Mutating a minibinder against Vibrio cholerae VC_A0539

The target is the UPF0312 protein VC_A0539 from Vibrio cholerae serotype O1.

Target sequence: ADYVIDTKGAHASINFKVNHLGYSYIKGRFNKFDGEFSYDPANIAASSVVVNVDTRSLDSNHAERDKHIRSADFIDASKYSTATFKSTEVVDKGNGQLEVKGDLTLHGQTKPIVINAEFIGAGQDPWGGQRSGFAGTTRLELKDFGIQVMGASSYVDMELHVEGVQK

Starting binder sequence: SREEELRELREMLAILIDMFREQVRRAKAREAEVEARGGPPSEEDRALMAYYERVIGVLFQMIFAVYYLIDQVERRQ

Computed backbone of the complex, before any changes:
Amino acid sequence: ADYVIDTKGAHASINFKVNHLGYSYIKGRFNKFDGEFSYDPANIAASSVVVNVDTRSLDSNHAERDKHIRSADFIDASKYSTATFKSTEVVDKGNGQLEVKGDLTLHGQTKPIVINAEFIGAGQDPWGGQRSGFAGTTRLELKDFGIQVMGASSYVDMELHVEGVQK
Amino acid sequence: SREEELRELREMLAILIDMFREQVRRAKAREAEVEARGGPPSEEDRALMAYYERVIGVLFQMIFAVYYLIDQVERRQ
């Protein structure tokens, strides 16, 4: 079945955290994104997902810092206003666990990544729509995307939550 | 005063950002030089790039620590 990701009401989120000094994290999110996915519980390998993220929507609850992260020093959001993930292979790992392989385009660089995903559940919403929900994690090496952050902060951990409404 | 503390922190921040940008520029210039030669990086290239990595990492950490301090001063009441 085909789904549109529901970004309203905090049902979907794209969160990140960056290790700072080895013992703390800078945490944030991207407030604007969209996407679609296909999920077939009878043939999980036929599943797919595409997500588009507005990088200008970065929000770590610190306006001055967010402006700097969006600048050419880091993600250069005015030049690279969209990050895109397109799945290339979905592998059933059993017990609701999935490996979602795909290409992430971020900061003008396209690299294969793996998202470790979990099926949360499916059901009918109060308005008669059919929904399916997933959670996922991945780690991105920032240097792979041409972003000059090194040392303890060289990677970012992503936490993803999506809920789709069947078309 | 709170205003004076913020001014000092922002001055420190500006200096750190300038230093960070300079080191990134130098690292990128060296990477381009090594790539243009087409061969593997020399021992000198590797040592210099390792130095840039360490310095850029330290500057990044200091910059974001200063953002934390600015936030703490702004929230103080």

All structures and mutation effects here come from computed predictions, not measurements.

Should we expect G57F, in the binder's second helix, to leave binding intact or change it?

Result: Leave it intact, by prediction. Gly57 only grazes the target's Met150, while Phe57 reaches the neighboring Gly151 and Ala152. Contacts lost elsewhere may offset that gain. The starting design remains the reference, the best so far and the base for further mutations.

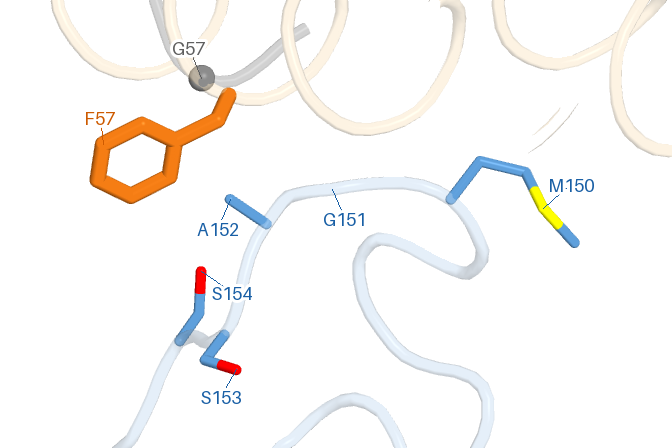
G57F beside target Met150, Gly151 and Ala152, with the old side chain gray, the new one orange and target residues blue. Only one of the repeated predictions is pictured each time, with dashes for its possible hydrogen bonds; some don't hold up in repeat predictions, and the text doesn't count them.

Is F20R with Q61H a gain or a loss for predicted binding?

Result: A predicted gain. In the first helix, Arg20 keeps Phe20's packing against target Phe74 and adds a hydrogen bond to the backbone of target Gln148. In the second, His61 gives up some of Gln61's hydrogen bonds but packs against target His20 and Met150 as well as Leu21. Either mutation could be responsible, and both enter the reference.

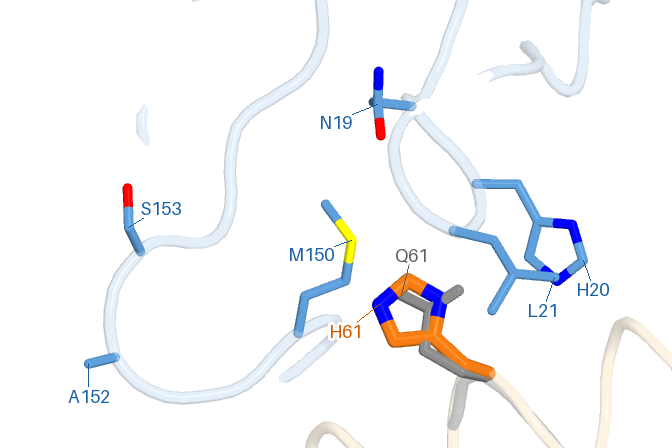
Q61H near target His20, Leu21, Met150 and Ser153.

Is weaker binding predicted for A27Y with V66I?

Result: No, better binding is predicted. Ala27, in the first helix, has no stable target contact, whereas the longer Tyr27 reaches target Met150, a good partner for an aromatic ring. Binder position 66 stays off the interface with either residue. Both mutations carry forward.

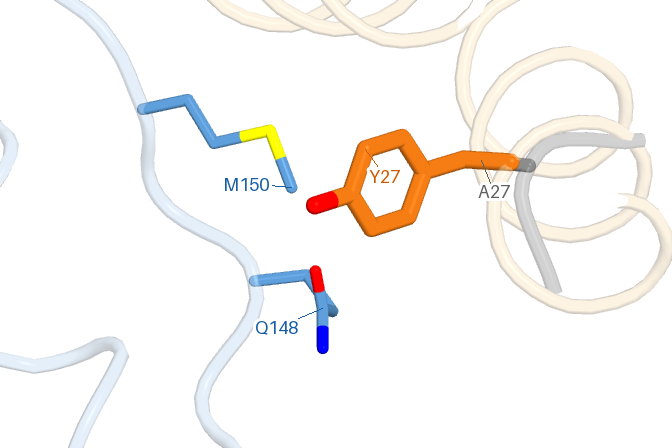
A27Y near target Gln148 and Met150.

Should we expect K28E to change binding?

Result: Yes, slightly for the better in the model. Lys28 rests against target Gln148, while Glu28 forms a hydrogen bond with it. Pairing a carboxylate with that amide plausibly explains the small gain, and Glu28 joins the reference.

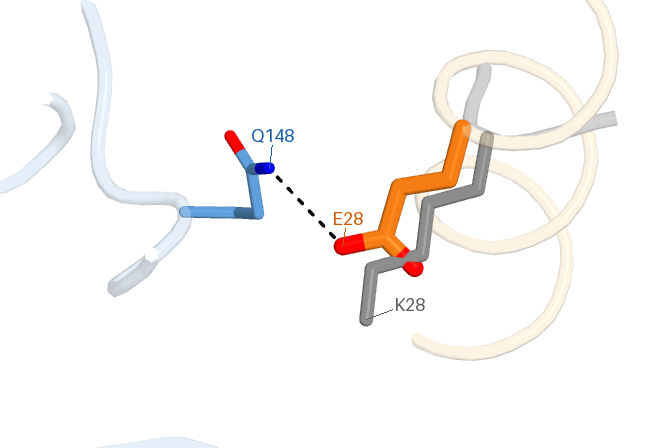
K28E beside target Gln148.

Does F60Y with Y67N count as a gain or a loss?

Result: A large predicted loss. In the reference, Phe60 sits against target Phe74, Val149 and Ser153, while Tyr67 lies across target His62, Glu64, Arg65 and His68. The mutant cannot be placed reliably, so its contacts are unknown. Burying a hydroxyl at 60 or removing the ring at 67 could each be costly. Neither is kept.

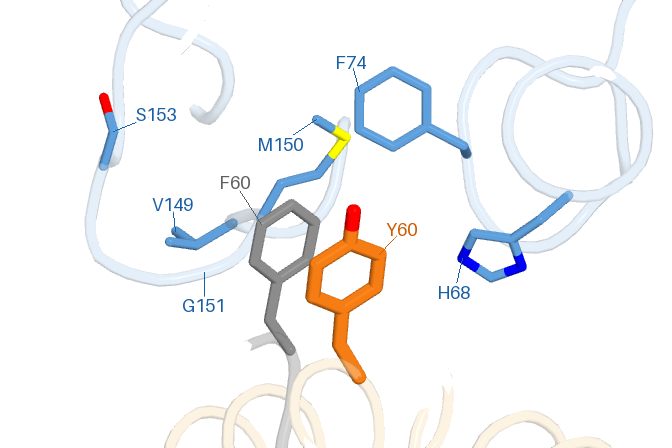
F60Y with target Phe74, Val149 and Ser153.

Would the reversal H61Q be expected to bind less well than the reference?

Result: Yes, much weaker binding is expected. His61 hydrogen bonds with target His20 and Ser153, but Gln61 keeps only the packing against target Leu21. The binder shifts, and Arg20 and Glu28 lose their bonds to target Gln148. Glutamine bonds well in the starting design, so the need for histidine may depend on the other mutations. His61 stays.

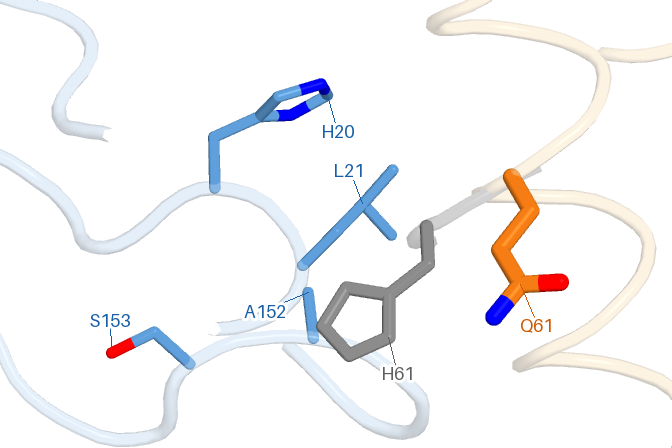
H61Q near target His20, Leu21, Ala152 and Ser153.

Should we expect the reversal I66V to leave binding intact?

Result: No, it is predicted to be slightly worse. Neither residue holds a target contact, so direct packing cannot explain this. Binder Tyr27 loses a hydrogen bond it makes to target Lys143 in the reference, suggesting an indirect effect. Ile66 is retained.

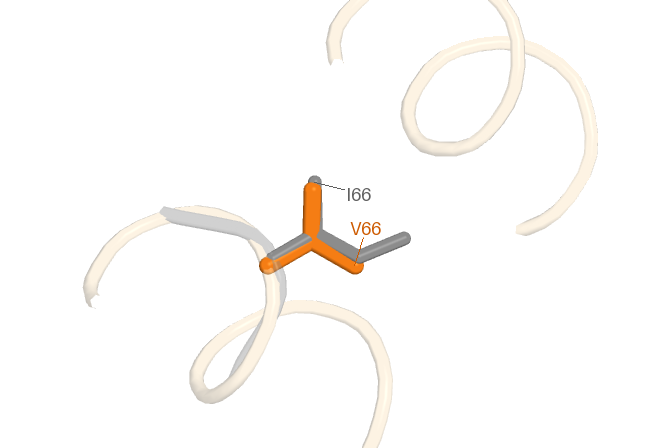
I66V, with no target residue close enough to draw.

Is R20Y a gain or a loss?

Result: Seemingly a large loss in computed binding. Tyr20 bonds to the backbone of target Met150, abandoning arginine's contacts with target Phe74 and Gln148, and the binder moves. Arginine, which stays, may fit because its flexible stem packs while its tip donates a hydrogen bond.

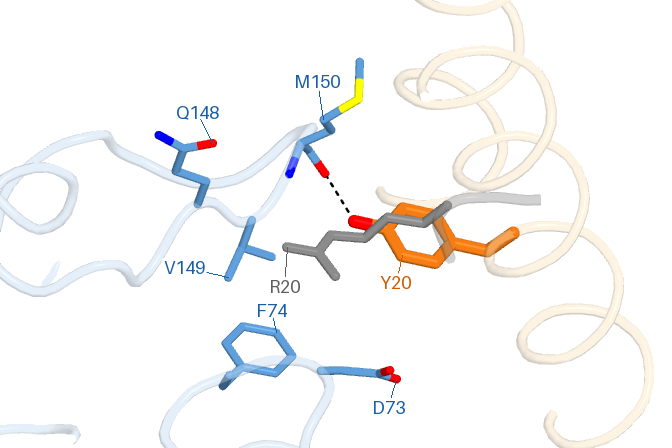
R20Y near target Phe74, Gln148 and Met150.

Would M12E with D71E be expected to weaken binding?

Result: Yes, far weaker binding is predicted. Binder position 12 has no lasting target contact before or after. Asp71 packs against target His62, which the longer Glu71 hardly reaches, and distant hydrogen bonds to target Lys143 and Gln148 disappear. The blame cannot be divided, and both mutations are dropped.

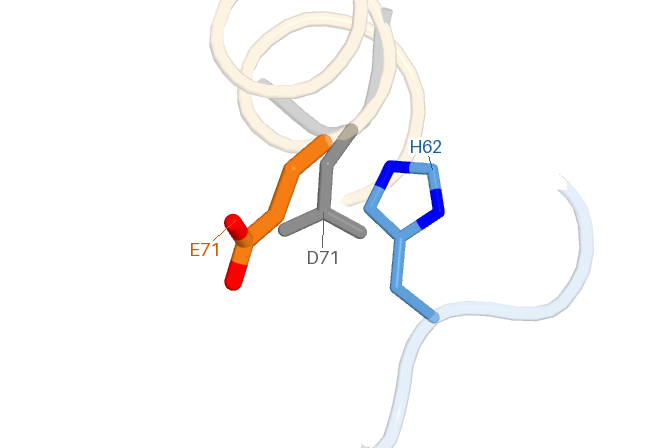
D71E beside target His62.

Should we expect G57A to leave binding intact or change it?

Result: Change it, for the better, by prediction. Alanine's methyl group turns glycine's glancing contact with target Met150 into packing, and alanine also favors a helix. Since phenylalanine brings no gain in the starting design, a small filler seems to suit this gap. Ala57 enters the reference.

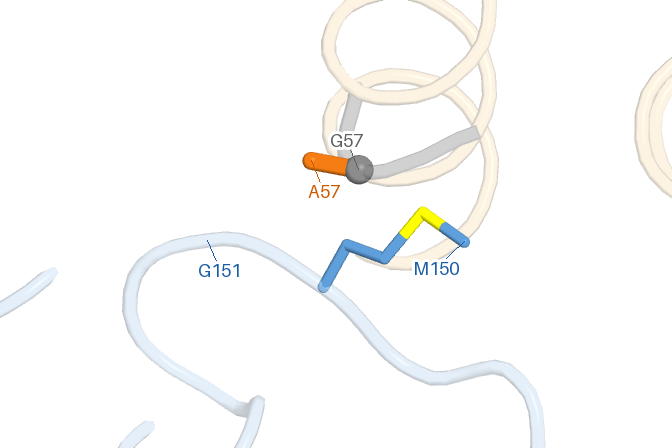
G57A beside target Met150 and Gly151.

Is E28K with Y68D a gain or a loss?

Result: Seemingly neither; a predicted wash. Lys28 gives up the hydrogen bond to target Gln148, while Asp68 forms a salt bridge with target Arg65 where Tyr68 has no consistent contact. The effects may cancel, and the reference is unchanged.

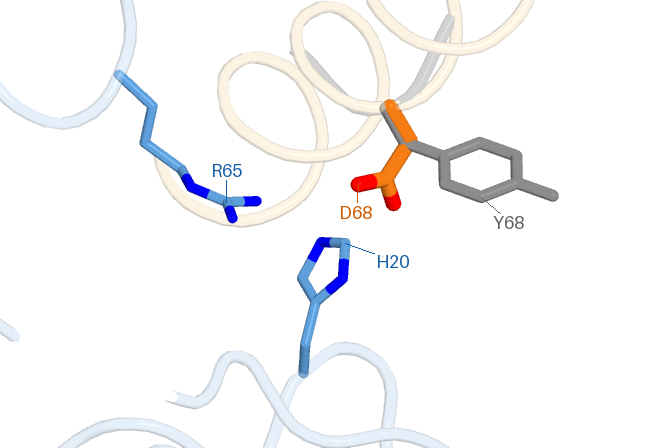
Y68D near target His20 and Arg65.

Is R20S with Y67R predicted to bind less well than the reference?

Result: Yes, much weaker binding is predicted. No trustworthy arrangement of the complex emerges. Serine is probably too short to do Arg20's job, and Arg67 would replace a ring with a positive charge near target Arg65. Either could hurt, and neither carries forward.

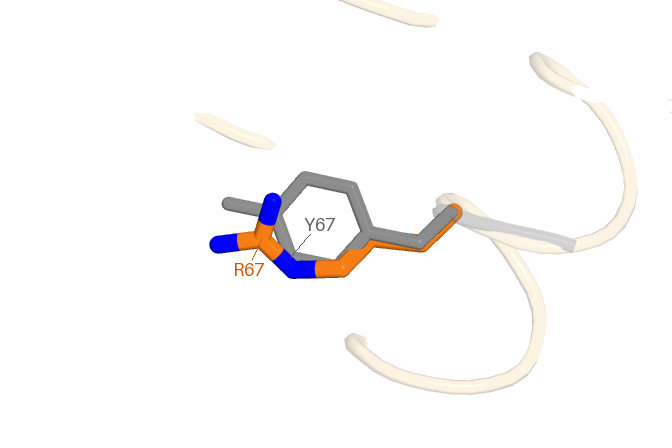
Y67R, with the old binder laid onto the new pose and no target residue close enough to draw.

Should we expect R10Y with D71L to change binding?

Result: Yes, much for the worse in the model. Arg10's salt bridge with target Glu64 gives way to a faint touch from Tyr10. Leu71 still packs against target His62 but lacks aspartate's charge. Losing either charge may matter, and the reference keeps both.

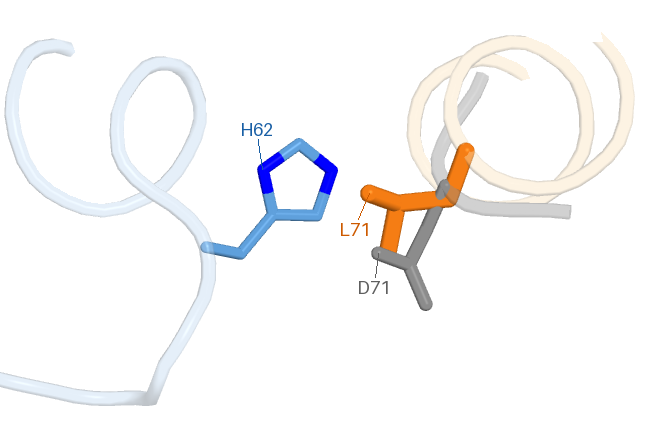
D71L beside target His62.

Does A65I, in the second helix, bring a gain or a loss?

Result: A large predicted loss. Ala65 brushes target His20, whereas Ile65 finds no stable partner, and binder Tyr27 and Glu28 lose their hydrogen bonds to the target. Isoleucine branches close to the backbone, which may disturb how the helix sits. Ala65 stays.

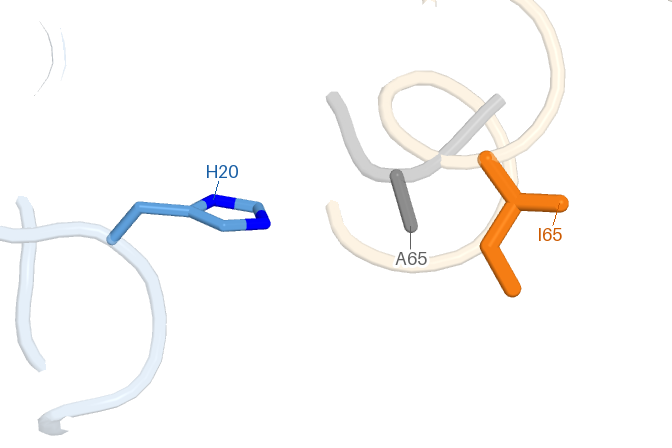
A65I near target His20.

Would weaker binding be expected from A65N?

Result: No, comparable binding is expected. Asn65 lightly touches target His20, as alanine does, and also target Tyr23. Extra size is evidently tolerated, so isoleucine's problem is more likely its shape or hydrophobicity. The reference keeps Ala65.

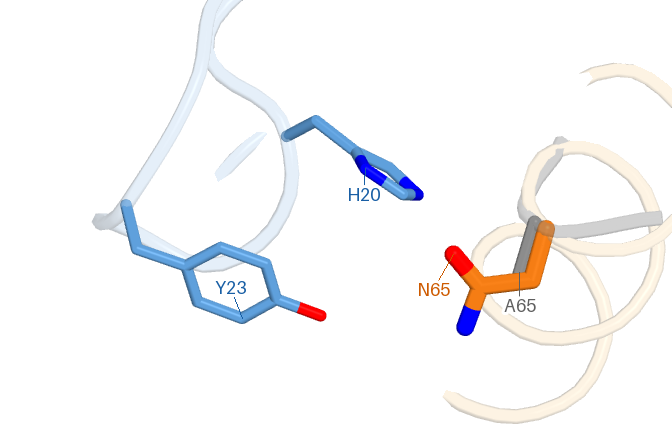
A65N near target His20 and Tyr23.

Should we expect Y27N to leave binding intact or change it?

Result: Change it, for the worse, by prediction. Tyr27 packs against target Lys143 and Met150 and hydrogen bonds to the lysine, while the shorter Asn27 merely skims target Gln148. A new salt bridge from binder Glu31 to that lysine apparently cannot replace the ring, so Tyr27 remains.

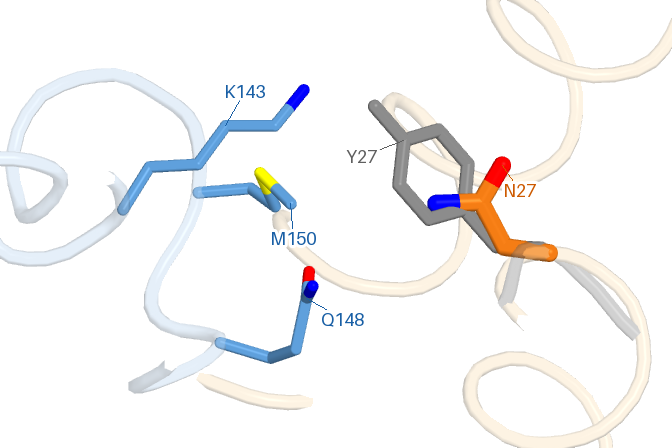
Y27N near target Lys143, Gln148 and Met150.

The best design carries F20R, A27Y, K28E, G57A, Q61H and V66I. Its interface is modelled with confidence, and it is predicted to bind far better than the start.

Final sequence: SREEELRELREMLAILIDMRREQVRRYEAREAEVEARGGPPSEEDRALMAYYERVIAVLFHMIFAIYYLIDQVERRQ

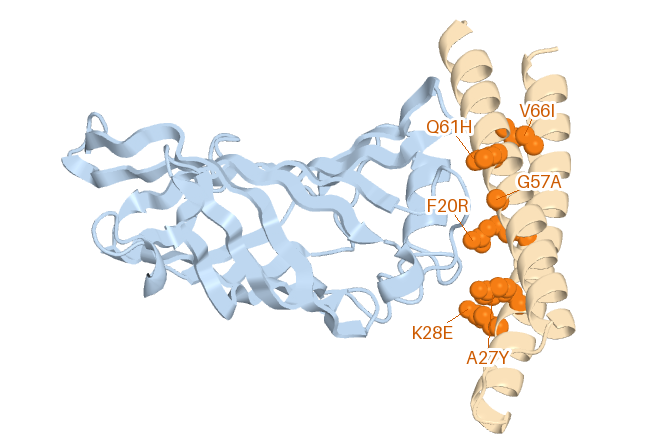
The final complex, with the target pale blue, the binder pale orange and side chains that differ from the start as orange spheres.

The predictions favor a binder that grips the target's loop from Gln148 to Ser153 with both packing and hydrogen bonds. That means a long donor at binder position 20 (arginine), an aromatic ring at 27 (tyrosine), a small side chain at 57 (alanine) and, more modestly, an acceptor at 28 (glutamate). Binder His61 is preferred against target His20 and Leu21. The binder's aromatic Phe60, Phe64 and Tyr67 cover the surface from target Phe74 to His62, flanked by the charged binder residues Arg10, Arg21, Glu53 and Asp71, though none of these is tested alone.

The predictions disfavor Tyr20, Asn27, Ile65 and a return to Gln61 in the binder, as well as the paired mutations that replace Tyr67 or Asp71. They also call for care at binder positions 65 and 66, where residues with little or no target contact still alter expected binding.